The target is a DUF6894 family protein from Bradyrhizobium, possibly a single domain of it.

Target sequence: MTRYYFDLIGEVPARDFLGHECSSEMEAREHASFIAHRIGNEHPHFVKPGNQIAVREEGGDAFYQAPIALTSRSGHH

Starting antibody Fv, numbered sequentially along each chain: VH: EVQLVESGGGLVQPGGSLRLSCAASGFTVFTYIIHWVRQAPGKGLEWVASIRLAYDYIYYADSVKGRFTISADTSKNTAYLQMNSLRAEDTAVYYCARGDNSGDSELTFDYWGQGTLVTVSS VL: DIQMTQSPSSLSASVGDRVTITCRASQSISNYLAWYQQKPGKAPKLLIYSASTLQSGVPSRFSGSRSGTDFTLTISSLQPEDFATYYCQQSNARPGLQLTFGQGTKVEIK

Folding the sequences together gives this model.
Amino acid sequence: MTRYYFDLIGEVPARDFLGHECSSEMEAREHASFIAHRIGNEHPHFVKPGNQIAVREEGGDAFYQAPIALTSRSGHH
Amino acid sequence: EVQLVESGGGLVQPGGSLRLSCAASGFTVFTYIIHWVRQAPGKGLEWVASIRLAYDYIYYADSVKGRFTISADTSKNTAYLQMNSLRAEDTAVYYCARGDNSGDSELTFDYWGQGTLVTVSS
Amino acid sequence: DIQMTQSPSSLSASVGDRVTITCRASQSISNYLAWYQQKPGKAPKLLIYSASTLQSGVPSRFSGSRSGTDFTLTISSLQPEDFATYYCQQSNARPGLQLTFGQGTKVEIK
């Protein structure tokens, strides 16, 4: 298990100070997508090209970015 | 300009409840961490609770866990502290403060409100 | 849990003196330490973060340093407006996040 951090970057940045333990980088990328969709669904005005969740390890550079986005096109609510 | 304004303090009996508000301007409560910090009369500072609404991160000091609930409402740009089962030792000035998230994992309080007094007395 | 032991609890000094306040962490906190100034009846004001970085708008007579788990706030030439209580605060981001303050140091001007 490695702890990954999920920073919001773009127009209103926010650093993830707690992080999340993942068993792999793939799991970390999936978690980034989960956070990005949660934000996009609850606050659609954040769905813009520059607003992303950037994934890093502690003290490291970001290695993956998930854009803020709405949940799947087939999901009507 | 960044501002935080607390309200909702007052006199309450032991076992009672009170809800504090922290109205924010100049930034969004959705993505910034908001803290509650208290100071008993003539005493030092004590951290109480924190929220980062965007990630649904919520933390409490052990002394208030199970009795206090922190929340936030983006539409009003306001954070709240619901205080239940109040005790004499909860008597304090309650401050809300913003966490500085730029560039680091540090949890420092770069802006503070003026505070609101809560007195728990029979 | 991380305890912050701050010393002295109070001191008196003259305008122009060099003043030193110390804060010790019960375990390593890296450089995750902040210093605050609080005047009577006012909210605290952030002076220093990351052990040694000055907050914007804070006079350069304030400085911070770290040696292991010992942290120091220094006022190089005390001014009348520096009469206040000073607090250190550990700002280490950990699972279960528990932020703690030192007990405070009251600085009085002779």

All structures and outcomes here are computed, with each mutation's effect inferred from a predicted complex rather than measured.

## Step 1: light-chain position 96

The mutation p.Gly96Asn alters light-chain CDR-L3, where the glycine makes no consistent contact with the target. It is predicted to leave the complex essentially unchanged. The asparagine also stays clear of the target, so its amide has no apparent partner there, and it is not kept.

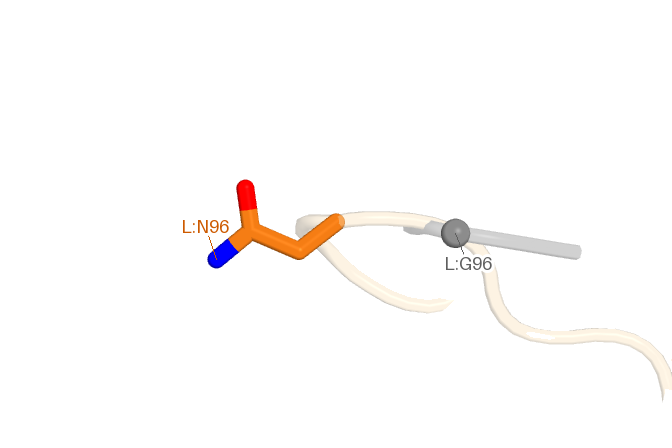
Light-chain p.Gly96Asn, with no target residue near enough to draw; close-ups show old side chains in gray, new ones in orange and target residues in blue. Dashes in these pictures mark polar contacts in a single prediction; the discussion ignores those that don't recur across predictions.

## Step 2: heavy-chain position 104

Heavy-chain Asp104, in CDR-H3, has no lasting target contact before p.Asp104Glu. In the model, this mutation leaves binding much as it was. The longer acid just grazes target Arg15, probably too loosely for the opposite charges to matter. Aspartate stays.

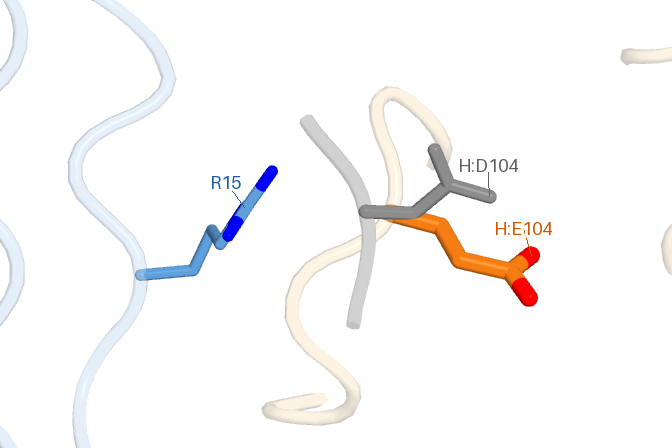
Heavy-chain p.Asp104Glu with target Arg15.

## Step 3: heavy-chain positions 55 and 101

The heavy chain receives p.Tyr55Phe + p.Asn101Glu. Tyr55, in CDR-H2, hydrogen-bonds to the backbone of target Phe6 and Leu8 and rests against Phe6, Asp16 and Ile35, while Asn101, in CDR-H3, touches target Ala14. With both mutations made, the binder is expected to bind about equally well.

Phe55 lacks the hydroxyl for those hydrogen bonds but lies against target Phe6, Leu8, Ala14, Arg15 and Asp16, and Glu101 loses touch with the target. The ring may matter more than its hydroxyl, although opposing effects of the two mutations could also cancel. Neither is carried forward.

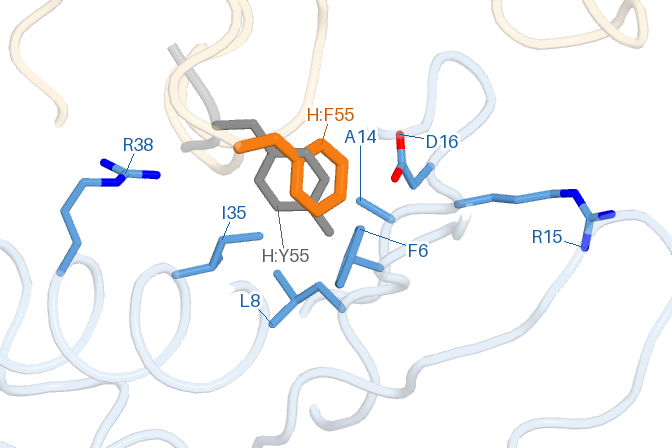
Heavy-chain p.Tyr55Phe with target Phe6, Leu8, Ala14, Arg15, Asp16, Ile35 and Arg38.

## Step 4: light-chain position 97

The mutation p.Leu97Tyr replaces a light-chain CDR-L3 leucine that does not reliably reach the target. Under this variant, the predicted interaction is largely unaffected. Tyr97 meets target Leu18, and heavy-chain Asp104 gains a salt bridge to target Arg15. These contacts may be too exposed to solvent to contribute much, and the running best stands.

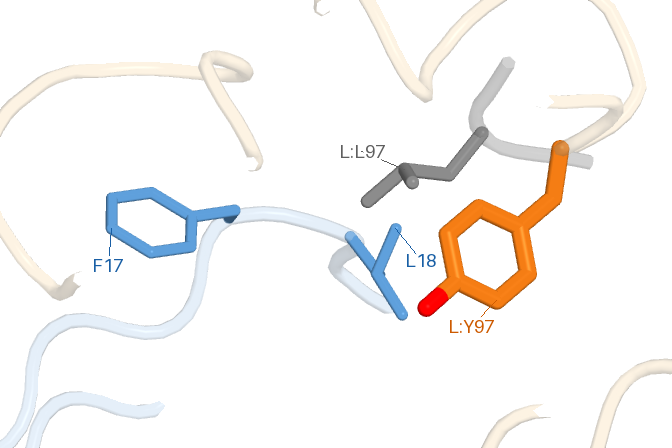
Light-chain p.Leu97Tyr with target Phe17 and Leu18.

## Step 5: light-chain position 94

Light-chain Arg94, also in CDR-L3, only brushes target Leu18. Grafting p.Arg94Phe onto the running best leaves its modelled grip about the same. The phenylalanine finds no stable partner. Elsewhere, heavy-chain Ile33 and Ala54 settle against target Leu18 and Ile39, respectively, and heavy-chain Thr74 hydrogen-bonds to target Glu42. Position 94 appears peripheral, and arginine is retained.

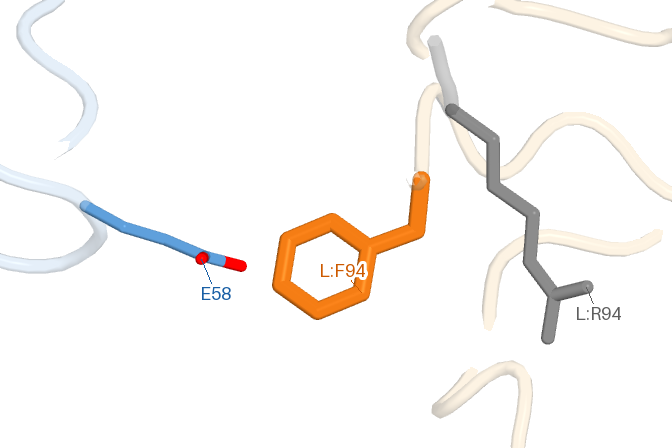
Light-chain p.Arg94Phe with target Glu58.

## Step 6: heavy-chain position 54

The mutation p.Ala54Val enlarges a heavy-chain CDR-H2 residue that only skims Arg38 and Ile39 on a target helix. It is predicted to stabilize the complex greatly, and the variant becomes the running best.

Val54 sits against target Ile39, and its backbone hydrogen-bonds to target Arg38. Neighbouring heavy-chain Tyr55 gains a hydrogen bond to the backbone of target Ala14 while giving up its contact with Ile35. The small branched side chain probably fills hydrophobic space that alanine leaves open, seating the loop more firmly against the helix.

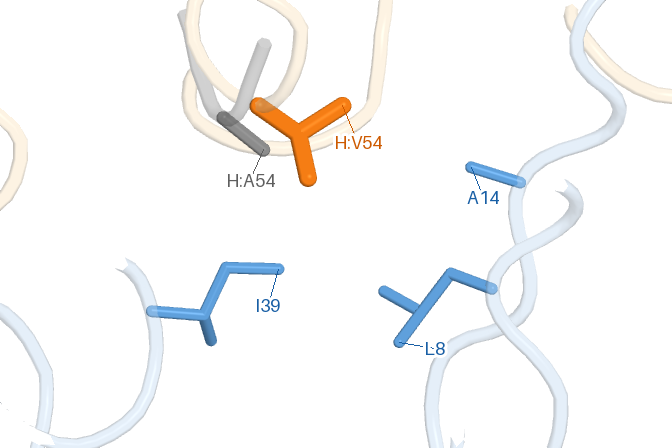
Heavy-chain p.Ala54Val with target Leu8, Ala14 and Ile39.

## Step 7: heavy-chain position 57

Before p.Tyr57Val, heavy-chain Tyr57 in CDR-H2 lies along target Asp16 and Leu18, hydrogen-bonding to Asp16 and the backbone of Gly19. The mutation leaves computed binding roughly as it was. Val57 keeps only the Leu18 contact, while heavy-chain Arg52 comes to rest on target Phe17. That gain may offset the lost hydrogen bonds in this setting. The running best keeps its tyrosine.

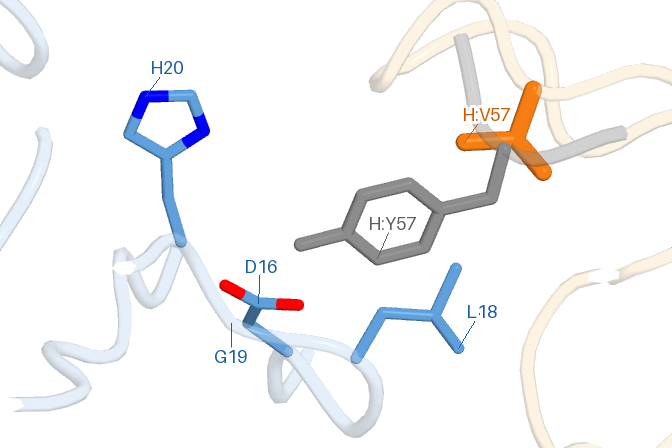
Heavy-chain p.Tyr57Val with target Asp16, Leu18, Gly19 and His20.

## Step 8: heavy-chain position 55

Heavy-chain Tyr55 now touches target Phe6 and Asp16 and hydrogen-bonds to the backbone of Phe6, Leu8 and Ala14. If p.Tyr55Lys is made, the binder is predicted to bind far worse. The model yields no reliable arrangement of the complex, so no new contacts can be assigned. A flexible, positively charged chain is plausibly a poor substitute for a flat ring in this partly hydrophobic site. The mutation is discarded.

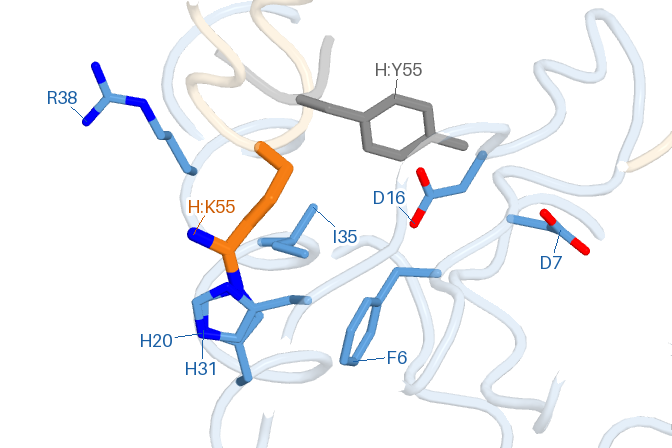
Heavy-chain p.Tyr55Lys with target Phe6, Asp7, Asp16, His20, His31, Ile35 and Arg38.

## Step 9: heavy-chain positions 59 and 100

The pair p.Tyr59Pro + p.Asp100Gly changes heavy-chain Tyr59, which leans on target Leu18 from CDR-H2, and Asp100, which grazes target Phe17 from CDR-H3. Under this variant, interaction with the target is predicted to be disfavoured, and the pair is dropped.

Neither new residue holds a target contact. Heavy-chain Tyr57 also loses its hydrogen bond and packing with target Asp16, and heavy-chain Tyr55 its bond to the Leu8 backbone. Proline could distort the CDR-H2 strand and glycine could loosen CDR-H3, but their effects cannot be separated.

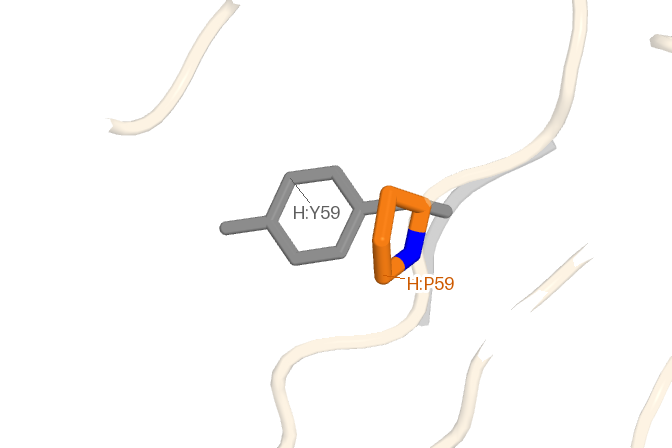
Heavy-chain p.Tyr59Pro, with the old binder superposed on the new pose and no target residue near enough to draw.

## Step 10: heavy-chain positions 54 and 57

In p.Val54Met + p.Tyr57Thr, heavy-chain Val54 starts out engaging target Arg38 and Ile39, and heavy-chain Tyr57 engaging Asp16, Leu18 and Gly19. Grafting the pair onto the running best greatly loosens its predicted grip, so neither is kept.

Met54 preserves the valine's contacts and also reaches target Leu8, whereas Thr57 merely brushes Leu18. Heavy-chain Thr31 shifts from target Ala14 to Phe46, and heavy-chain Tyr55 loses its hydrogen bond to Ala14. Since valine at position 57 is tolerated in step 7, the longer methionine may be displacing the loop, but threonine could equally be responsible.

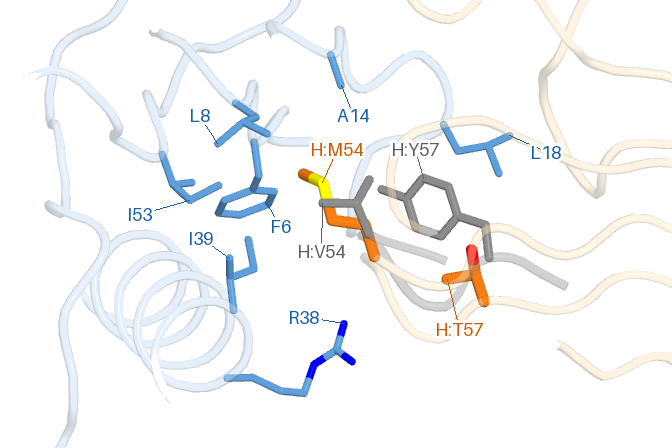
Heavy-chain p.Val54Met + p.Tyr57Thr with target Phe6, Leu8, Ala14, Leu18, Arg38, Ile39 and Ile53.

## Step 11: heavy-chain position 52

The mutation p.Arg52Tyr replaces a heavy-chain CDR-H2 arginine that hydrogen-bonds to the backbone of target Arg15. It stabilizes the modelled complex and is carried forward in a new running best.

Tyr52 retains a hydrogen bond to that backbone and lays its ring against target Ala14, Arg15 and Phe17. Heavy-chain Tyr55 adds contacts with Ala14 and Arg15, and heavy-chain Tyr57 with Phe17. The ring probably fits this target loop more closely, and removing a positive charge near target Arg15 may also help.

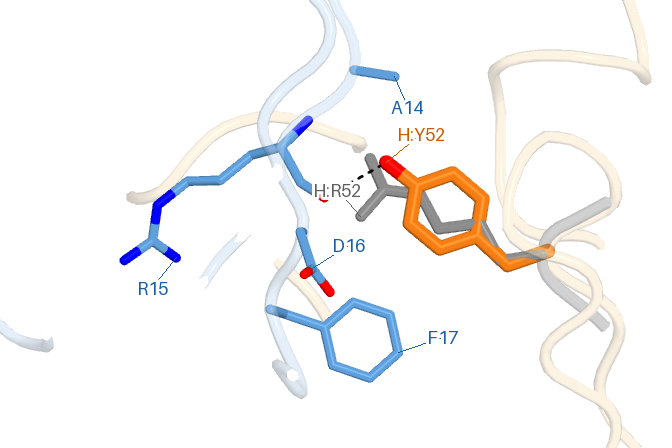
Heavy-chain p.Arg52Tyr with target Ala14, Arg15, Asp16 and Phe17.

## Step 12: heavy-chain positions 53 and 55

The heavy chain next takes p.Leu53Pro + p.Tyr55Phe. Leu53, in CDR-H2, lightly touches target Arg38, while Tyr55 contacts Phe6, Ala14, Arg15 and Asp16 and hydrogen-bonds to the backbone of Phe6, Leu8 and Ala14. Together the mutations boost predicted binding, and both join the running best.

Pro53 still only skims Arg38. Phe55 gives up the hydrogen bonds, keeps the ring contacts and adds target Ile35, and light-chain Pro95 reaches target Arg3. Heavy-chain Asp56 loses its salt bridge to target Arg38, and heavy-chain Tyr52 and Tyr57 leave Phe17. Proline may stiffen the loop in a useful shape, and phenylalanine may suit the hydrophobic surroundings, but neither is tested alone.

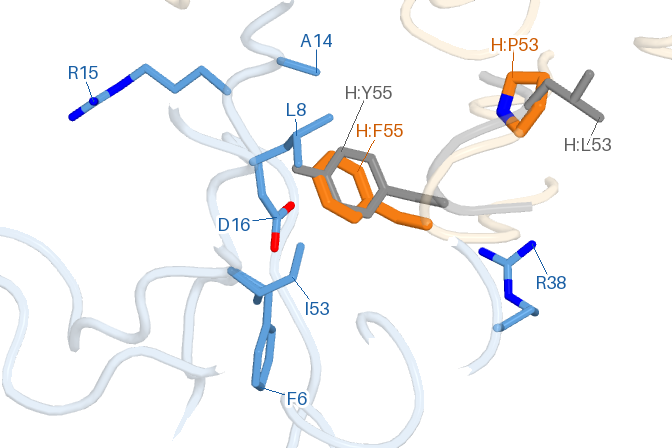
Heavy-chain p.Leu53Pro + p.Tyr55Phe with target Phe6, Leu8, Ala14, Arg15, Asp16, Arg38 and Ile53.

## Step 13: heavy-chain positions 30 and 106

The pair p.Phe30Ser + p.Glu106Val alters heavy-chain Phe30 in CDR-H1, which nestles against target Ile39, His43 and Phe46, and Glu106 in CDR-H3, which touches target Phe17. If both are made, the binder is expected to bind far worse, so they are set aside.

Ser30 scarcely reaches His43 and Phe46, while Val106 maintains the Phe17 contact. Heavy-chain Tyr52 regains Phe17, and heavy-chain Tyr57 loses its bond to the target Gly19 backbone. Uncovering the largely hydrophobic patch beneath Phe30 is a likely cost, although valine may contribute too.

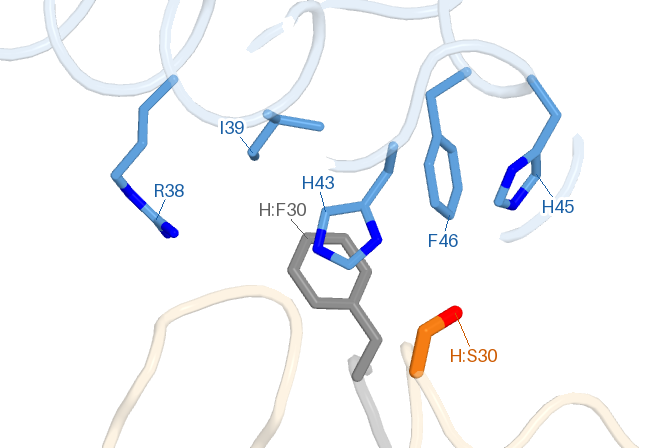
Heavy-chain p.Phe30Ser with target Arg38, Ile39, His43, His45 and Phe46.

## Step 14: heavy-chain position 106

Here p.Glu106Tyr alone replaces the heavy-chain glutamate beside target Phe17. Under this variant, the computed interaction is disfavoured. Tyr106 still touches Phe17, so the contacts do not explain the decline. Glutamate is retained.

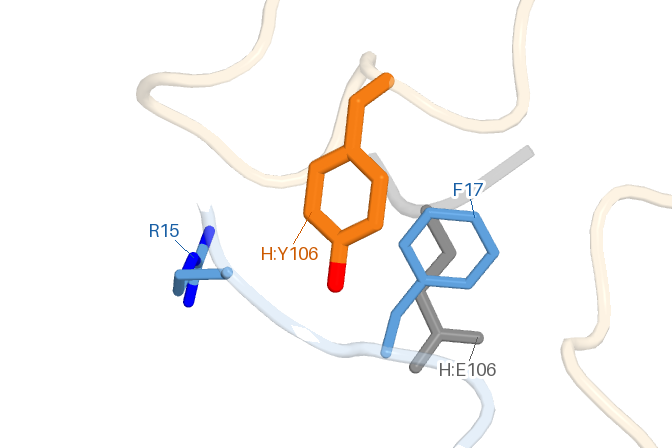
Heavy-chain p.Glu106Tyr with target Arg15 and Phe17, the old binder superposed on the new pose.

## Step 15: heavy-chain position 57

Heavy-chain Tyr57 now covers target Asp16, Leu18 and Gly19, still hydrogen-bonding to Asp16 and the Gly19 backbone. Grafting p.Tyr57Leu onto the running best sharply loosens its modelled grip, and the mutation is not kept.

Leu57 makes no consistent target contact, and heavy-chain Asn101 and Glu106 lose target Ala14 and Phe17, respectively. New contacts from heavy-chain Tyr52 to target Phe17 and heavy-chain Phe55 to Asp7, and a salt bridge from light-chain Arg94 to target Glu58, evidently do not compensate. Unlike valine in step 7, leucine fails to hold Leu18. Its shape may fit less well, or the remodelled CDR-H2 may depend more on the tyrosine.

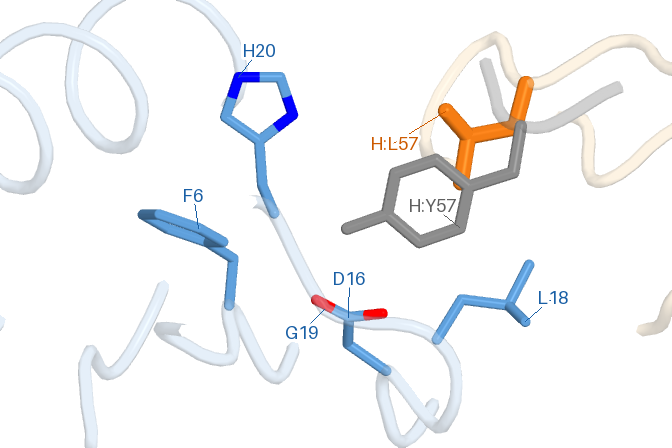
Heavy-chain p.Tyr57Leu with target Phe6, Asp16, Leu18, Gly19 and His20.

## Final design and target preferences

The best design overall comes from step 12 and carries heavy-chain p.Arg52Tyr + p.Leu53Pro + p.Ala54Val + p.Tyr55Phe. It is predicted to bind far better than the start, with a confidently modelled interface.

Final sequence: VH: EVQLVESGGGLVQPGGSLRLSCAASGFTVFTYIIHWVRQAPGKGLEWVASIYPVFDYIYYADSVKGRFTISADTSKNTAYLQMNSLRAEDTAVYYCARGDNSGDSELTFDYWGQGTLVTVSS VL: DIQMTQSPSSLSASVGDRVTITCRASQSISNYLAWYQQKPGKAPKLLIYSASTLQSGVPSRFSGSRSGTDFTLTISSLQPEDFATYYCQQSNARPGLQLTFGQGTKVEIK

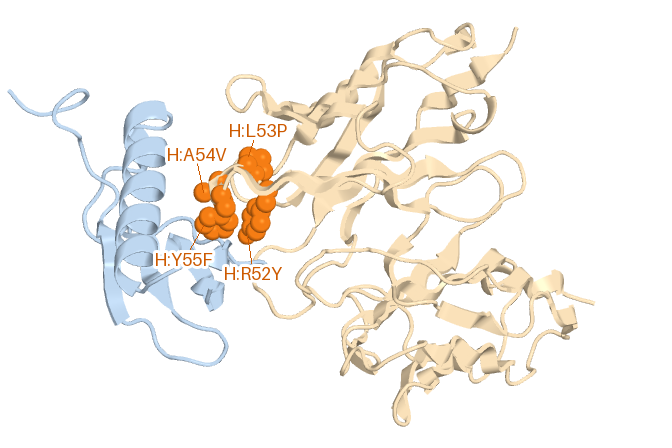
The final complex, with the target in pale blue, the binder in pale orange and side chains that differ from the start as orange spheres.

The predictions favour a binder that covers both the target's Ala14 to Gly19 loop and its surface around Ile39, chiefly through the heavy chain. On the Ile39 side, they favour a compact hydrophobic valine at position 54 and, on evidence from a paired mutation, a large ring at 30 against Ile39, His43 and Phe46. Position 55 suits an aromatic ring between target Phe6, Ile35 and the loop, and its hydroxyl is dispensable, at least alongside heavy-chain Pro53.

Along the loop, the models favour heavy-chain tyrosines at 52 and 57, which combine packing with hydrogen bonds. Heavy-chain Tyr59 covers target Leu18, heavy-chain Asn101 bonds to the backbone of target Pro13 and Arg15, and heavy-chain Ile33, Glu106 and Leu107 surround target Phe17 with light-chain Ala93.

In the heavy chain, the predictions argue against lysine at 55, leucine at 57 and tyrosine at 106, and against the pairs Pro59 with Gly100, Met54 with Thr57, and Ser30 with Val106. The mutations tried at light-chain 94, 96 and 97 and heavy-chain 104 offer no clear predicted gain, even where they add contacts.